Biochemist: What are the target and the starting design, and how do they fit together?

The target, a head-tail connector protein from Sphingomonas: MAELVTIEQARMQLKVDPGPLDSLIRQYLEAATRMVELETGRTVEPGTAEFGDKDRPVAAQAVMMLVRAWYDRPDGIAPNTAASELPFAVSFLLWPLKRLTV

The starting design, a 75-residue minibinder: DEEARDAINSFISKIAELIENGEEVKLSDEDKEIMKRAIRKKAPDMSDKKVEEIYDEIFKQVAENLYYEIKLKNQ

Here is the predicted structure of the unmutated complex.
Amino acid sequence: MAELVTIEQARMQLKVDPGPLDSLIRQYLEAATRMVELETGRTVEPGTAEFGDKDRPVAAQAVMMLVRAWYDRPDGIAPNTAASELPFAVSFLLWPLKRLTV
Amino acid sequence: DEEARDAINSFISKIAELIENGEEVKLSDEDKEIMKRAIRKKAPDMSDKKVEEIYDEIFKQVAENLYYEIKLKNQ
Repeated sequence: MAELVTIEQARMQLKVDPGPLDSLIRQYLEAATRMVELETGRTVEPGTAEFGDKDRPVAAQAVMMLVRAWYDRPDGIAPNTAASELPFAVSFLLWPLKRLTV
Repeated sequence: DEEARDAINSFISKIAELIENGEEVKLSDEDKEIMKRAIRKKAPDMSDKKVEEIYDEIFKQVAENLYYEIKLKNQ
């Protein structure tokens, strides 16, 4: 399972049909995954043990919450503004997944 | 935080189990308080009302996401 949330899953949860919004939803999924990686200091890539069986479901919820938040906004937050604060719910889910540093 | 990690994992696992079994998706008061305690640990200045709101939001979104994830797998 290489990605945390598939486009099929995202479409179903956002209640959109395949087609016109696929490129936008893919863009949101990629951006959300990158924010999870940045927040946790871990990589999502397959073949690494960065997110084990217990941590991947938590990270997937965080990804889907971000995608929903962006999709529901009138203008949406552009992915390149990832310096914006994460919603508390997302930050809370990712908090225990952070790699310990310093 | 290991306690918070365990709380979140248990929360997700219990909701997923209820959905897979076709049961009412409802957690005990004890399970709810475990999650709220973790929320207060991250945000100790947050009011009790806000902690309740955050818990409810997380529960709603997780339950919805897991519902569709599980239904997709079963098709």

Structural biologist: Every structure and outcome here is a computational prediction, and none comes from an assay. The binder uses three helices. Helix 1 places I8 against the target's V58, F92, L93 and P96, with I12 on the target's P57 and V58. Helix 2 and the following loop cover the target's F88, F92 and W95. Helix 3 runs from that hydrophobic patch to a more polar area, where the binder's N65 hydrogen bonds to the target's Q13, Q61 and R68.

Biochemist: What does V62I, in helix 3, do?

Structural biologist: Predicted binding is unchanged. Valine rests on the target's Q61, and the longer isoleucine also reaches its M65. Elsewhere, the binder's N9 gains a hydrogen bond to the backbone of the target's K54. There seems to be room for the extra carbon, but the starting design remains the current lead.

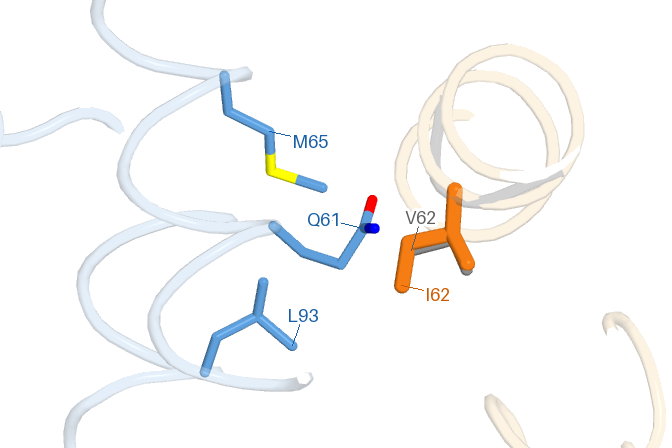
V62I beside the target's Q61, M65 and L93, with the old side chain in gray, the new one in orange and target residues in blue. In every panel, a dashed line is a polar contact in that particular model; a bond that most other predictions lack is treated as absent in the text.

Biochemist: And E57F, an aromatic ring for an acid in the same helix?

Structural biologist: It makes no real difference to predicted binding. Glutamate has no stable partner, whereas phenylalanine lies against the target's E85, L86 and A89. The target's E85 also gains a salt bridge with the binder's K50 and packing from its I54, but ends up near the binder's negatively charged E53. That repulsion may offset the gains.

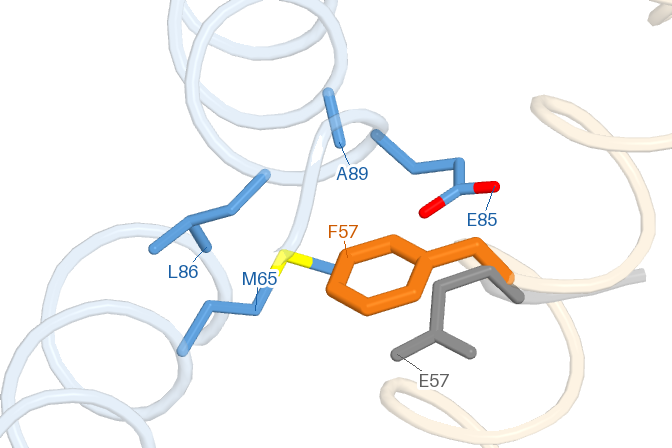
E57F with the target's M65, E85, L86 and A89.

Biochemist: How does K42Y, in helix 2, fare?

Structural biologist: Predicted binding holds steady. Lysine lies across the target's F88, S91, F92 and W95 and hydrogen bonds to S91. Tyrosine covers the same residues without that bond, so either a long aliphatic chain or a ring appears to suit this aromatic surface. Meanwhile, the target's K54 pairs with the binder's D6 but also meets the like charge of its R5.

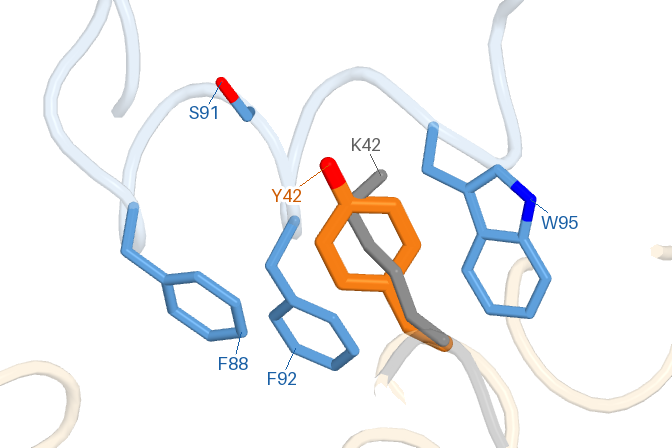
K42Y with the target's F88, S91, F92 and W95.

Biochemist: What about E69T, in helix 3?

Structural biologist: The variant is predicted to bind about as well as the current lead. Glutamate leans on the target's Q9, while the shorter threonine hydrogen bonds to its Q13. It looks like an even exchange between two glutamines.

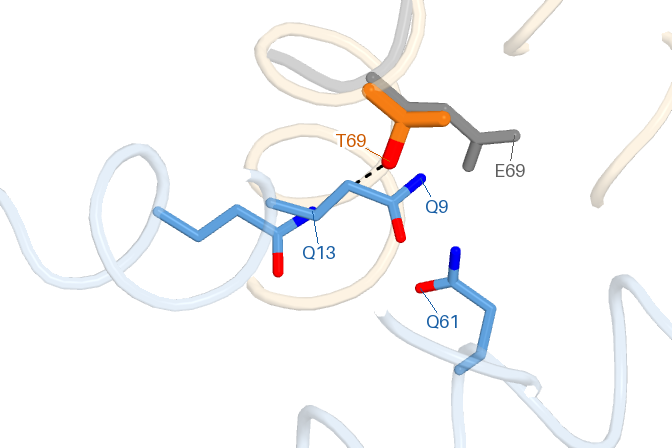
E69T with the target's Q9, Q13 and Q61.

Biochemist: What happens with I12K, in helix 1?

Structural biologist: That swap is predicted to diminish binding. Isoleucine packs against the target's P57 and V58, and lysine trades this for a hydrogen bond to the P57 backbone. The binder's R5 picks up the target's L97 and its N9 bonds to the target's K54 backbone, but its L72 loses the target's E8 and Q9. A likely reason is that a flexible, charged side chain covers these nonpolar residues poorly, and the new bonds do not compensate. Isoleucine stays.

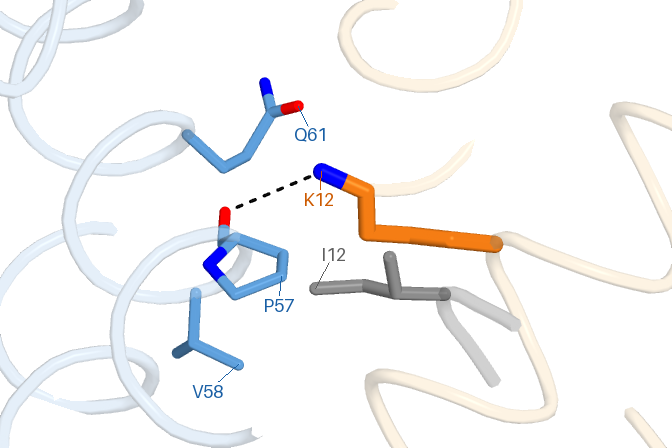
I12K with the target's P57, V58 and Q61.

Biochemist: And L72F, near the end of helix 3?

Structural biologist: Predicted binding is essentially the same. Leucine touches the target's E8, Q9 and M12, and phenylalanine keeps E8 and M12 but gives up Q9. Either hydrophobic side chain seems an adequate partner for the methionine.

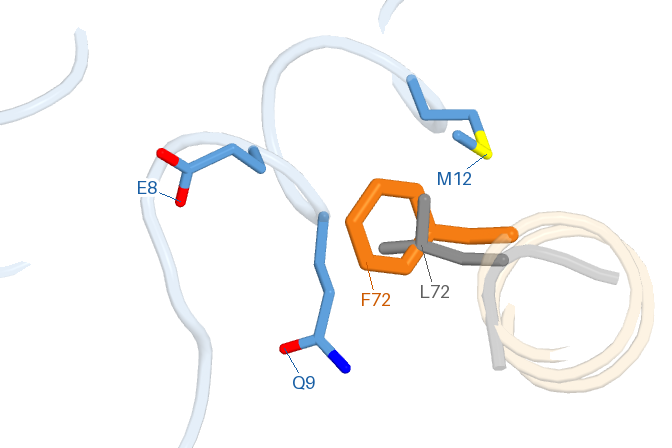
L72F with the target's E8, Q9 and M12.

Biochemist: What does removing the helix 3 charge with E64T do?

Structural biologist: It leaves predicted binding where it was. Glutamate forms a salt bridge with the target's R68, while threonine only grazes the target's Q13 and R68. The bridge apparently contributes little, perhaps because water competes for both charges.

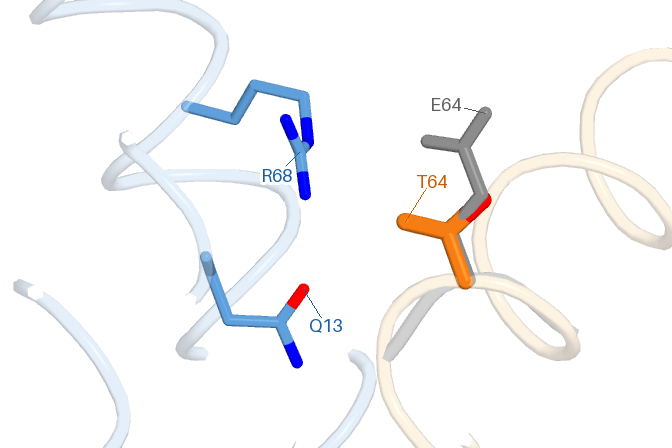
E64T with the target's Q13 and R68.

Biochemist: How about I39V, in helix 2?

Structural biologist: No change in binding is predicted. Both side chains sit against the target's F88 and F92. Valine is one carbon smaller but still branched and hydrophobic, which appears sufficient for these rings.

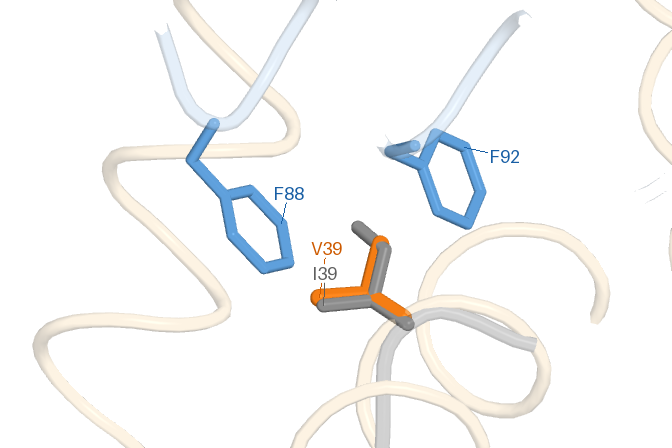
I39V with the target's F88 and F92.

Biochemist: And A43V, in the loop after that helix?

Structural biologist: Predicted binding stays level. Valine contacts the target's F88 as alanine does, but the binder's M46 loses its contact with that ring. The larger side chain may simply take over some of the methionine's share.

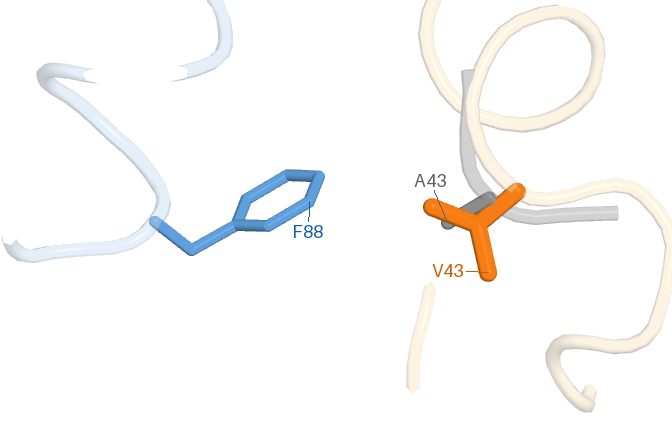
A43V with the target's F88.

Biochemist: What comes of E64D, which keeps the charge on a shorter side chain?

Structural biologist: Predicted binding is unaffected. Aspartate hardly reaches the target's R68, and glutamate's salt bridge is gone. Together with the threonine variant, this suggests that the bridge is dispensable.

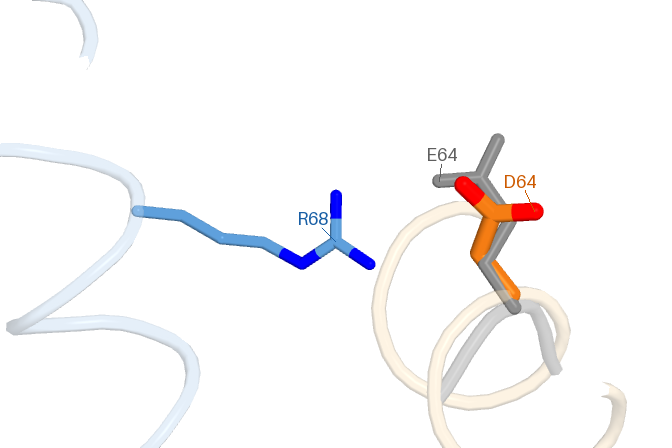
E64D with the target's R68.

Biochemist: And E69Q, an amide in place of the acid?

Structural biologist: The variant matches the current lead in predicted binding. Glutamine only brushes the target's Q9, where glutamate rests against it, and the binder's N65 gains a hydrogen bond to the target's Q13. As with threonine, the charge here seems unnecessary. No swap has been kept so far.

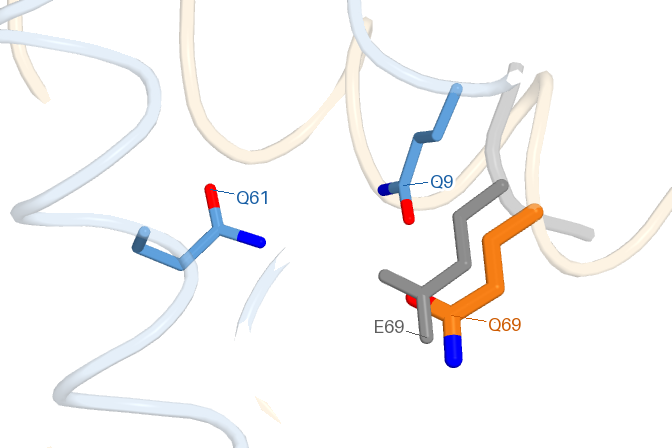
E69Q with the target's Q9 and Q61.

Biochemist: What about D1S, at the binder's N-terminus?

Structural biologist: It is predicted to boost binding. Aspartate lies against the target's W95, whereas serine makes only glancing contact with the target's W95 and P96. The contacts do not explain the gain, though it may help to remove a carboxylate from beside a largely nonpolar surface. The D1S variant becomes the current lead.

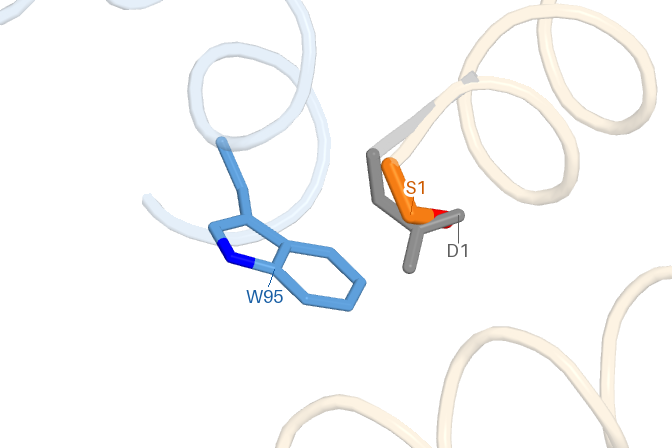
D1S with the target's W95.

Biochemist: With S1 in place, what does I58L do in helix 3?

Structural biologist: Predicted binding is about equal to that of the current lead. Isoleucine contacts the target's A89 and F92, and leucine adds its M65 and L93. This hydrophobic patch seems to accept either shape, and the wider reach brings no evident advantage.

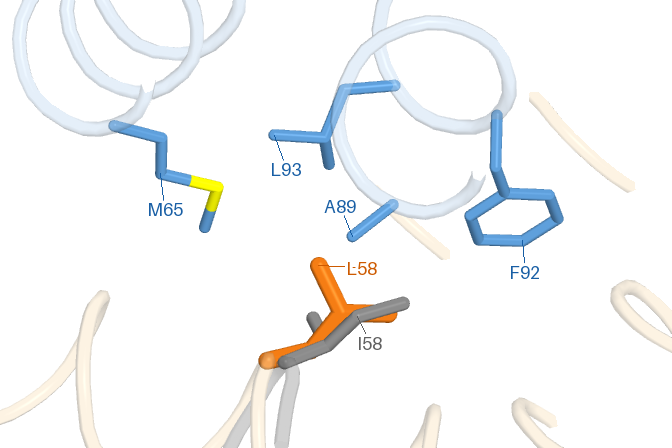
I58L with the target's M65, A89, F92 and L93.

Biochemist: How does K42Y behave alongside S1?

Structural biologist: Predicted binding does not shift. Lysine has no hydrogen bond to the target's S91 in this design, and both side chains cover the target's F88, S91, F92 and W95. With tyrosine, the binder's A4 gains contact with the target's P96, while its R5 comes up against the similarly charged target K54.

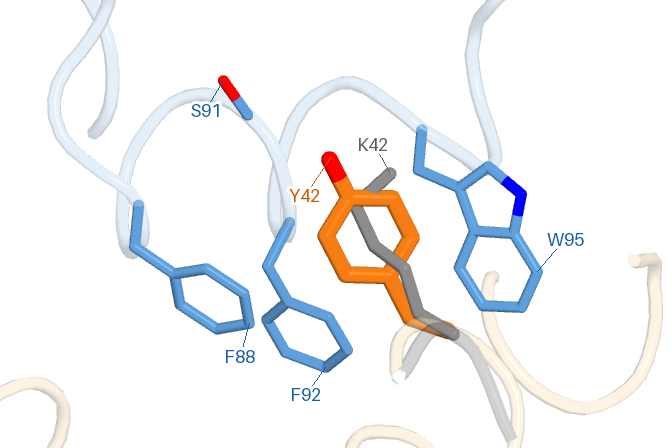
K42Y with the target's F88, S91, F92 and W95.

Biochemist: And R5K, in helix 1?

Structural biologist: The swap is neutral for predicted binding. Lysine preserves arginine's salt bridge with the target's D55 and its packing on the target's P96, so the two seem interchangeable. It also sits near the target's positively charged R42, and the binder's E64 gains a hydrogen bond to the target's Q13. The current lead still carries only D1S.

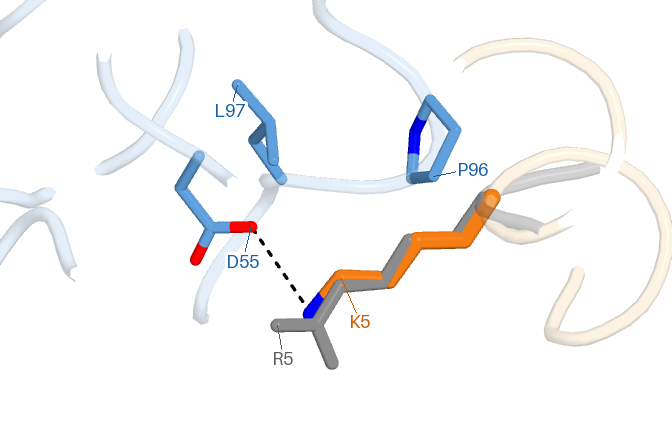
R5K with the target's D55, P96 and L97.

Biochemist: What does I8P, in the same helix, do?

Structural biologist: Predicted binding is improved. Proline occupies the same site as isoleucine, against the target's V58, F92, L93 and P96, but the contacts around it change. The binder's D6 forms a salt bridge with the target's K54, and its N9 packs on that lysine and hydrogen bonds to its backbone. The binder's A4 leaves the target's W95, and its R5 loses the bridge to the target's D55.

Proline lacks a backbone NH and often bends a helix, so it may reseat this segment while still supplying a nonpolar ring. The cause is uncertain, since the D6 bridge and the N9 bond each appear in earlier variants without a predicted gain. D1S/I8P is now the current lead.

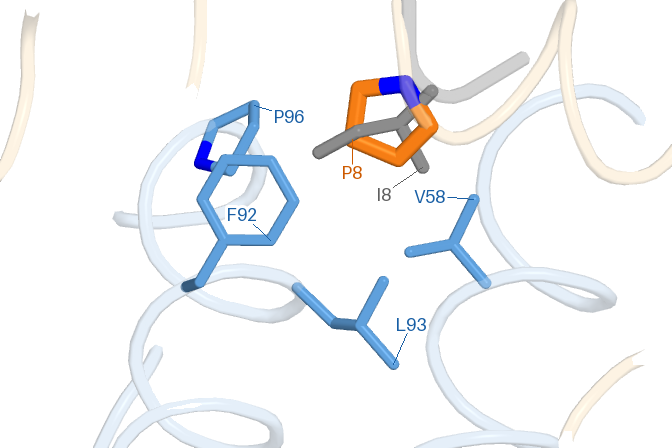
I8P with the target's V58, F92, L93 and P96.

Biochemist: And K42Y on top of D1S/I8P?

Structural biologist: Predicted binding is unchanged here too. Tyrosine and lysine both span the target's F88, S91, F92 and W95, which suggests that covering this surface matters more than the charge. Lysine stays.

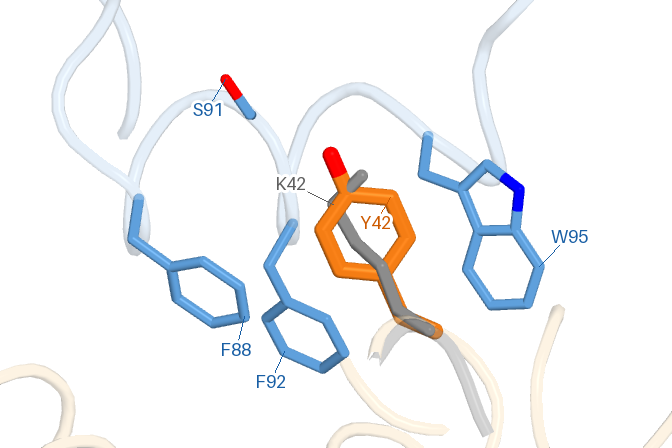
K42Y with the target's F88, S91, F92 and W95.

Biochemist: Which design is best overall?

Structural biologist: D1S/I8P is predicted to bind far better than the starting design, and its interface is modelled with confidence.

Its sequence: SEEARDAPNSFISKIAELIENGEEVKLSDEDKEIMKRAIRKKAPDMSDKKVEEIYDEIFKQVAENLYYEIKLKNQ

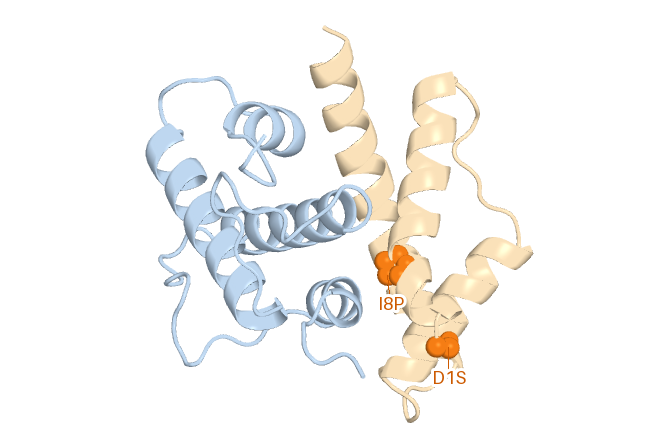
The whole final complex, with the target in pale blue, the binder in pale orange and the side chains that differ from the start as orange spheres.

Biochemist: So what does this target want from a binder?

Structural biologist: The predictions favor nonpolar cover for the target's P57, V58, F88, F92, L93 and P96. On the binder, that means proline over isoleucine at 8, a hydrophobic residue such as isoleucine at 12, and aliphatic side chains at 39, 43 and 58, where modest changes in size or shape are tolerated. The binder's M35, A38, M46 and I54 complete this surface, though they are never varied. Position 42 takes lysine or tyrosine across the target's aromatic rings, and position 72 takes leucine or phenylalanine against its M12.

Polar contacts flank this patch in the final model. The binder's D6 and N9 meet the target's K54, its N65 bonds to the target's Q13 and Q61, and its E64 now pairs with the target's K15. Those first three positions are untested, while the acids at 64 and 69 appear optional in the starting design.

The predictions also favor serine over aspartate at binder position 1, and they argue against lysine at 12, where hydrophobic packing is lost. Extra contacts alone are a poor guide, since the added reach at binder positions 57, 58 and 62 leaves predicted binding unchanged.